The target was a C-type lectin domain-containing protein from a percomorph fish, possibly a single domain of it. Its site combined two helical stretches rich in hydrophobic side chains with a short strand and neighbouring polar loops.

Target sequence: MYCKSNFVFYLTLSSFSSRCSCIFTHFLLFCVTETTCPDGWTKLCSSCYFLSTERGSWTTGREDCRTRGADLVVIDSIEEQTFLSGLSNKNTWIGLTDRDKEGTWKWVDGTPLTVTYWASNQPDNKNGEDCVEILSDQSSKWNDISCEDSRQWICEKPAQP

The starting design was a 63-residue minibinder with three helices: QSEEEKAILEQLKEYIRMIMENVLPGNYEKVKNMIKERFKEEGYEKFMPELDEFMEELIKELQ

Computed backbone of the complex, before any changes:
């Protein structure tokens, strides 16, 4: 009830059942779709993800994703961040960069930057155009680094009916 | 244990399976800890003993 109306949530002293249902029920409803991903891609909800076996610059990674009908991954939820943290044991490029305007971070698809998972003291490069990686450490946080560094990358595209 | 609590528990297990089924073996403990921290923040602590057992069994199944 809380997911449909905050009114029910605030009327009960025992908010456990109302609160718990809303967050994960809403997420799972988006994931209940009859869609598929190509072989070699991993599905989460309505999206397909591909971890490259190659390493390269951010631009190389983006171009590879585009040849696959995809783009570099865009992260807009903790569920997606958690899922991606488990896919690779190496640092990987994601679809976030300030190359168009230093200090202004933009997702490759124009999605607003709403949630962030920056590592401590990041981003900290004031003097260059940088690209964003997921660190392979226990934090799996974001780090900005030269777009010319060599990393694996993760592509994302919509799952197909 | 109410019917609502049972339904919530099954939804949490479904979420865990969805996340974990594609985790690399070297990342299981990291992802398990991330899930536990999220559930602690969301108020699911009462389910954690059963969810811990579920995650341990699931990891065995997936390896």

Binder helix 1 lay against the target's Phe24, Phe27 and Phe83, the loop after it ran along target residues Gly86 to Asn89, and helix 2 reached the target's Glu79, Ser85 and Ser140. All structures and binding changes described here were computed from modelled interfaces, and none was measured.

The first candidate, Y15D, was predicted to impair binding relative to the starting design. The binder's Tyr15, in helix 1, had rested against the target's Phe24, Phe27 and Glu79, whereas aspartate only grazed Phe27. The pose shifted, and binder residues Leu12 and Met18 also lost packing. A short, charged side chain was probably a poor partner for this aromatic patch.

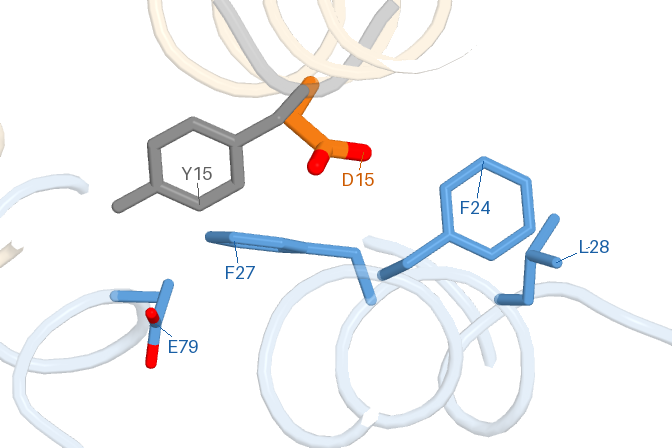
Y15D, with the old side chain in gray, the new one in orange, and target residues Phe24, Phe27, Leu28 and Glu79 in blue. In every panel, a dashed line is a polar contact in that particular model; the text follows the consensus of the predictions, so the two can differ.

E4S, L12M, I19A and G43M together scored far below the starting design. In binder helix 1, Leu12 had touched the target's Phe24 and Ile19 its Phe83, while binder Glu4 and Gly43 had no steady contacts. The variant could not be placed reliably on the target. Trimming Ile19 may have removed useful hydrophobic packing, but that substitution was not tested alone.

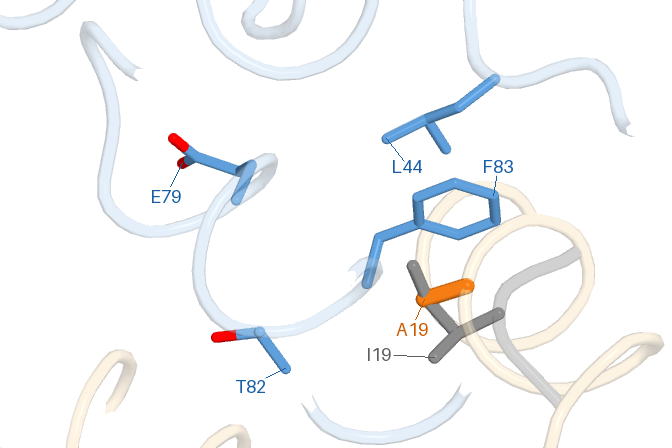
I19A with target residues Leu44, Glu79, Thr82 and Phe83.

The combination E14Y, F39L, E42R and F47N was predicted to destabilize the complex greatly. Binder position 39, in helix 2, lost its contact with the target's Phe24, although the new Arg42 reached that ring and the new Tyr14 met the target's Val32. Binder position 47 made no steady target contact in either form, so replacing its phenylalanine may instead have disturbed the packing of helix 3 within the binder.

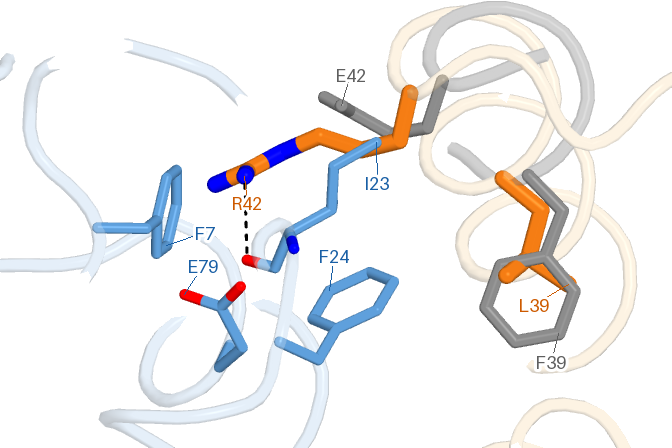
E42R and F39L near target residues Phe7, Ile23, Phe24 and Glu79.

V23I was predicted to improve binding over the starting design, and this candidate became the current lead. In the binder loop between helices 1 and 2, valine and isoleucine both lay against the target's Gly86, though the pose shifted. The extra carbon may have filled the space better, but the contacts alone did not explain the gain.

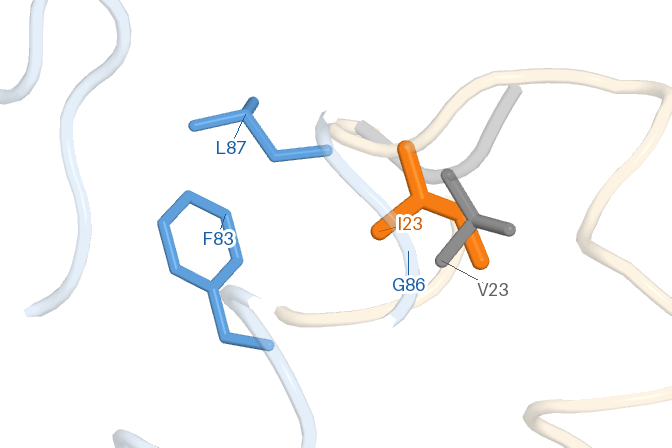
V23I beside target residues Phe83, Gly86 and Leu87.

L24K scored below the current lead. The binder's Leu24, in the same loop, had formed a backbone-to-backbone hydrogen bond with the target's Gly86 and lain along its Leu87, Ser88 and Asn89. Lysine kept all but the Asn89 contact. Hydrogen bonds gained from binder Gln11 to target Thr25 and from binder Asn27 to target Asn89 did not compensate, suggesting that a branched, hydrophobic side chain suited position 24 better.

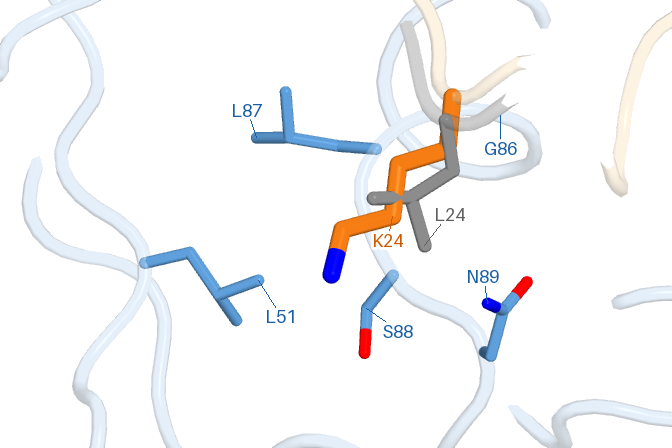
L24K with target residues Leu51, Gly86, Leu87, Ser88 and Asn89.

N27Y, K30L, R38W and F39D brought a large predicted loss. In binder helix 2, Asn27 had hydrogen-bonded to the target backbone at Gly86 and Ser88, Lys30 had bonded to the target's Ser85, Asp137 and Ser140, and Arg38 had formed a salt bridge with its Glu79. Binder Phe39 had no steady contact in the current lead. No dependable pose emerged, plausibly because so much polar pairing was removed at once.

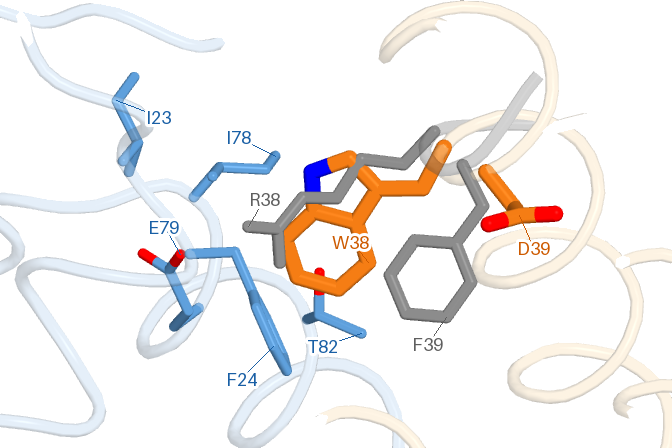
R38W and F39D, laid onto the earlier design's pose, with target residues Ile23, Phe24, Ile78, Glu79 and Thr82.

L24P was predicted to impair binding severely. Binder position 24 kept only its contact with the target's Leu87, losing the backbone hydrogen bond to Gly86 and the packing on Ser88 and Asn89. The pose moved, and binder Met34 reached target Ser140. Proline has no amide hydrogen to donate and restricts the backbone, which probably explained why it cost more than lysine had.

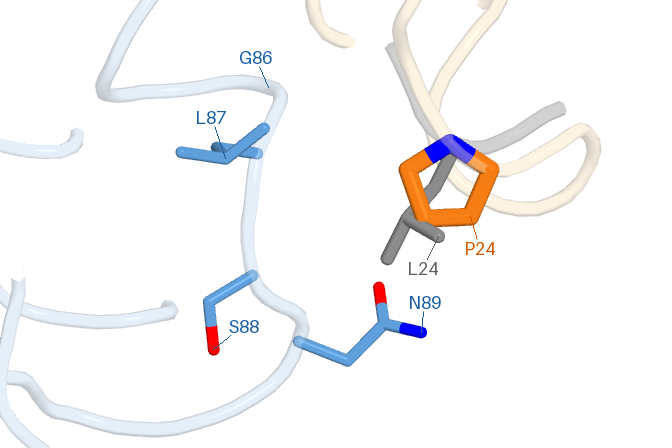
L24P alongside target residues Gly86, Leu87, Ser88 and Asn89.

Q11F scored about level with the current lead and was not kept. The binder's Gln11, in helix 1, had touched the target's Leu28, while phenylalanine reached the target's Phe9, Ile23, Phe24 and Phe27 in a shifted pose. Among other rearrangements, binder Tyr15 left target Phe27 and met target Ile23. The added ring seemed to redistribute hydrophobic packing with no net benefit.

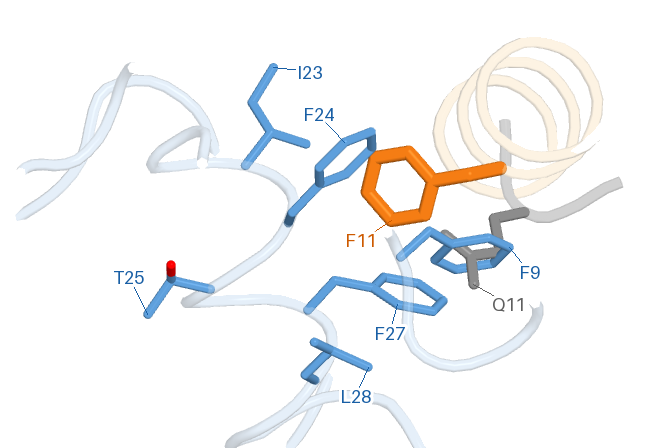
Q11F among target residues Phe9, Ile23, Phe24, Phe27 and Leu28.

A candidate carrying Y15N, V31F, I35M and E41Q scored far below the current lead. Its position on the target was uncertain, leaving only the old contacts to interpret. It removed the binder's Tyr15 ring from the target's Phe24 and Phe27, and altered binder Val31 and Ile35, which had both brushed target Thr82. Binder Glu41 had no steady partner. Lost aromatic packing and crowding at position 31 were both plausible causes.

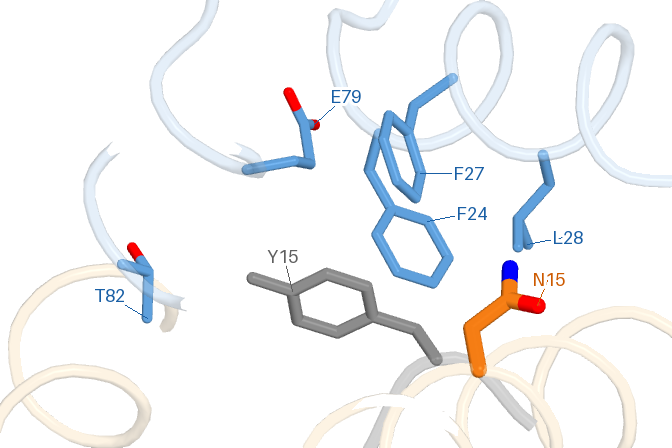
Y15N, laid onto the earlier design's pose, with target residues Phe24, Phe27, Leu28, Glu79 and Thr82.

V31H alone was predicted to destabilize the complex greatly. The binder's Val31, in helix 2, had made only glancing contact with the target's Thr82 and Gly86, yet the histidine variant had no reliable pose. Such light contacts did not account for the size of the loss. A larger, more polar ring may not have fitted where helix 2 met the target and the rest of the binder.

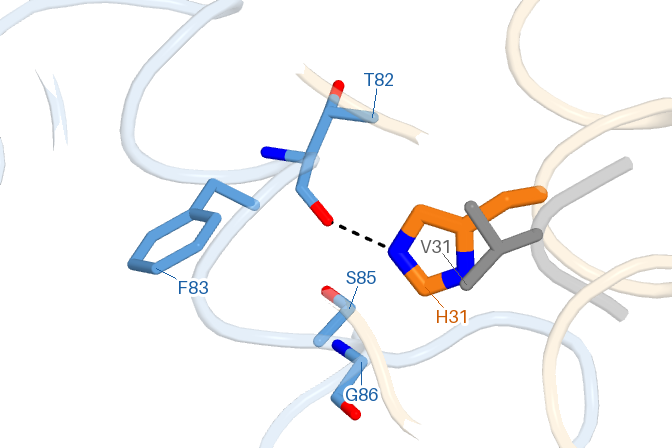
V31H near target residues Thr82, Phe83, Ser85 and Gly86.

I8M, Y15F, I23E and K30N gave a large predicted loss. The variant could not be positioned with confidence, and every substitution had struck a contact: binder Ile8 with target Phe9, Tyr15 with the aromatic patch, Ile23 with target Gly86, and Lys30 with target Ser85 and the loop around Asp137. Because phenylalanine retained the ring, the charge at binder position 23 or the shorter reach at 30 seemed likelier causes, though neither was isolated.

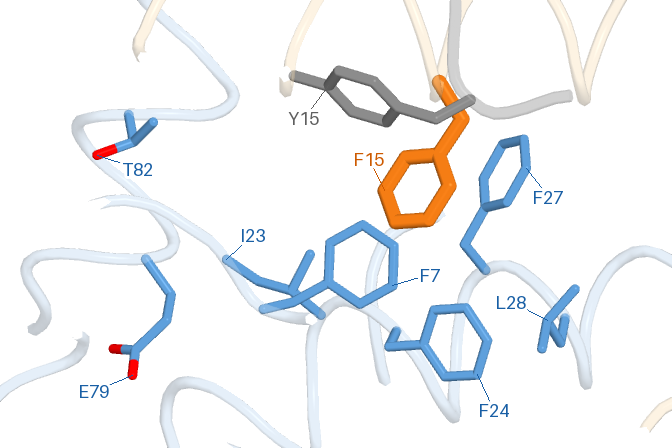
Y15F with target residues including Phe24, Phe27, Leu28 and Glu79.

With E4D, N22Q, F39I and E42R, the design scored far below the current lead. Gln22 in the binder loop preserved the packing of asparagine against the target's Thr42 and Phe83 and added a hydrogen bond to the backbone of its Lys43. Binder positions 4 and 39 had no steady contacts before or after, and position 42 exchanged a faint touch on target Phe7 for one on Glu79. The pose shifted, but these contacts left the loss unexplained.

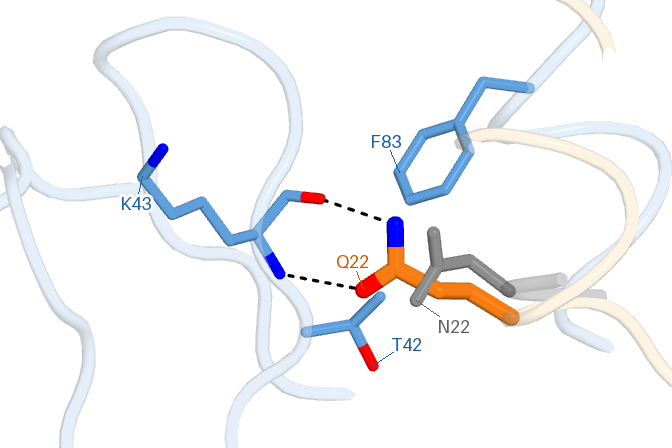
N22Q beside target residues Thr42, Lys43 and Phe83.

Q11L, M18R, K30N and E42H were predicted to impair binding sharply. The binder's Met18, in helix 1, had sat among the target's Phe27, Cys31 and Leu44, a nonpolar setting unlikely to welcome arginine. Asparagine at binder position 30 was probably too short to reproduce the hydrogen bonds of lysine. Binder Gln11 had touched target Leu28, and binder Glu42 had scarcely reached the target. With no trustworthy pose, the effects could not be separated.

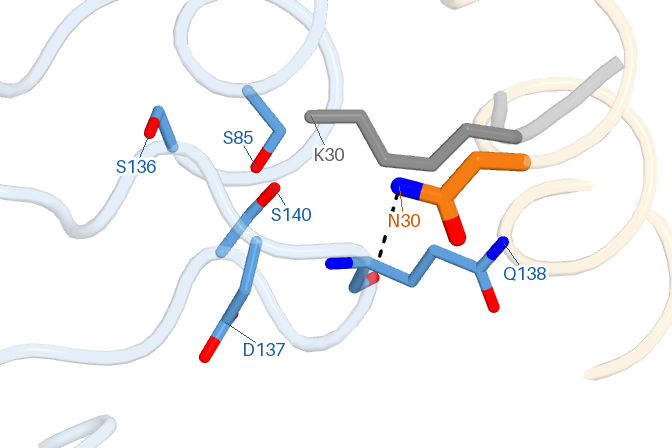
K30N with target residues Ser85, Ser136, Asp137, Gln138 and Ser140.

Q11E, I16A, E21K and E53K were predicted to stabilize the complex greatly, and all four joined V23I in the current lead. The binder's Glu11 kept the contact with target Leu28 and added hydrogen bonds to the target's Thr25 and the backbone of its Cys22, against which it also packed. As the pose shifted, binder Tyr15 gained a hydrogen bond to target Glu79, and binder Ile19 settled against the same residue. A carboxylate is a good hydrogen-bond acceptor, which made Glu11 the most visible explanation. However, binder positions 16, 21 and 53, despite lacking steady target contacts, could have contributed through helix packing or charge.

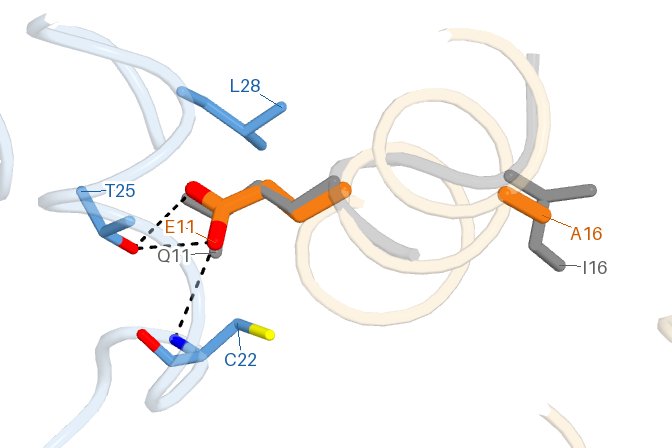
Q11E and I16A, with the old binder laid onto the new pose, near target residues Cys22, Thr25 and Leu28.

E11Q, K21E, I23V and L24R scored far below this new lead. Binder Gln11 still reached the target's Thr25 and Leu28 but lost Cys22. Binder Val23 kept target Gly86 but lost Phe83, which isoleucine had by then come to touch. Arg24 in the binder, like lysine earlier, gave up target Asn89. The result was consistent with useful roles for the binder's Glu11, Ile23 and Leu24, without showing which mattered most.

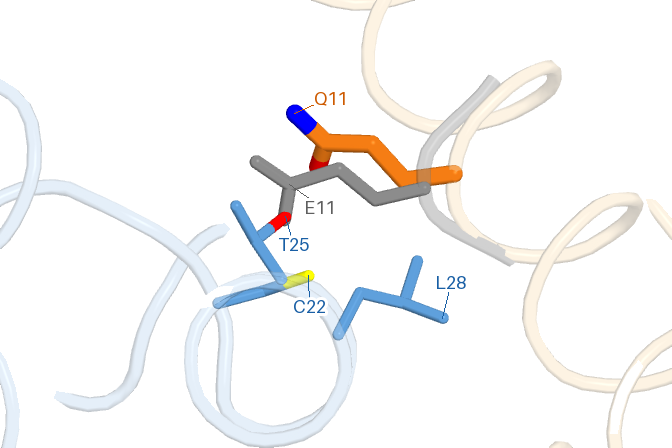
E11Q with target residues Cys22, Thr25 and Leu28.

Y15N on its own produced a large predicted loss. The binder's Tyr15 had covered the target's Phe24 and Phe27 and hydrogen-bonded to its Glu79. In a shifted pose, asparagine instead touched target Leu28 and bonded to the backbone of target Leu29, while binder Glu11, Leu12 and Glu14 each lost an interaction. Together with Y15D, this suggested that the ring seated the surrounding stretch of helix 1 as well as supplying its own packing.

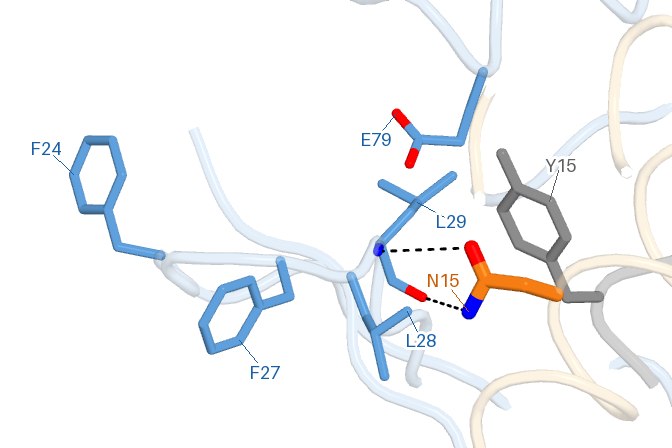
Y15N among target residues Phe24, Phe27, Leu28, Leu29 and Glu79.

L12Y, I19L, L24I and F39M left predicted binding about unchanged and were not carried forward. Binder Ile24 reproduced the contacts of leucine, Leu19 kept the target's Thr82 and Phe83 but not Glu79, and Tyr12 touched target Ile23 as well as Phe24. Binder Met39 lost target Phe24, and binder Glu11 lost target Thr25 and Leu28, while binder Ile8, Tyr15 and Arg38 gained contacts. These largely hydrophobic exchanges appeared tolerable as a group, perhaps because gains and losses cancelled.

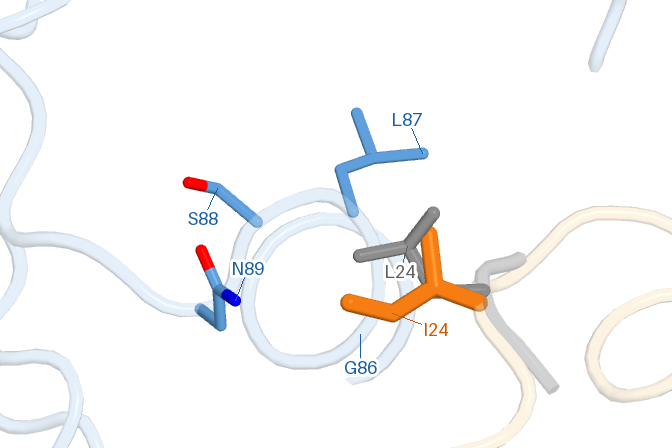
L24I alongside target residues Gly86, Leu87, Ser88 and Asn89.

The best design overall carried Q11E, I16A, E21K, V23I and E53K. It scored far above the starting design, and its interface was predicted with confidence.

Final sequence: QSEEEKAILEELKEYARMIMKNILPGNYEKVKNMIKERFKEEGYEKFMPELDKFMEELIKELQ

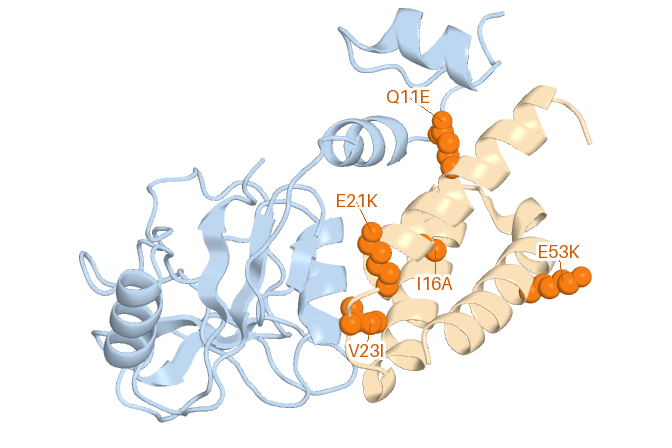
The whole final complex, with the target in pale blue, the binder in pale orange and the side chains that differ from the start as orange spheres.

The predictions favored a binder with a hydrophobic centre and specific polar contacts around it. In helix 1, the clearest preference was for Tyr15, with its ring on the target's Phe24 and Phe27 and a hydrogen bond to its Glu79. Hydrophobic side chains at binder positions 12, 18 and 19 extended that surface to the target's Cys31 and Phe83. At binder position 11, the best design had a glutamate bonding to the target's Cys22 and Thr25, although its benefit was seen only alongside other substitutions. In the binder loop, isoleucine was preferred to valine at 23, and position 24 suited leucine, or apparently isoleucine, with a backbone free to bond to target Gly86.

In helix 2, the predictions supported keeping the binder's Asn27 and Lys30 for hydrogen bonds to the target backbone and Arg38 for the salt bridge to target Glu79, though that evidence came only from combined substitutions. Single substitutions gave firmer guidance on what to avoid in the binder: small polar or acidic residues at 15, lysine and especially proline at 24, and histidine in place of the compact Val31. Extra contacts alone, such as those of a phenylalanine at 11, did not ensure a predicted gain.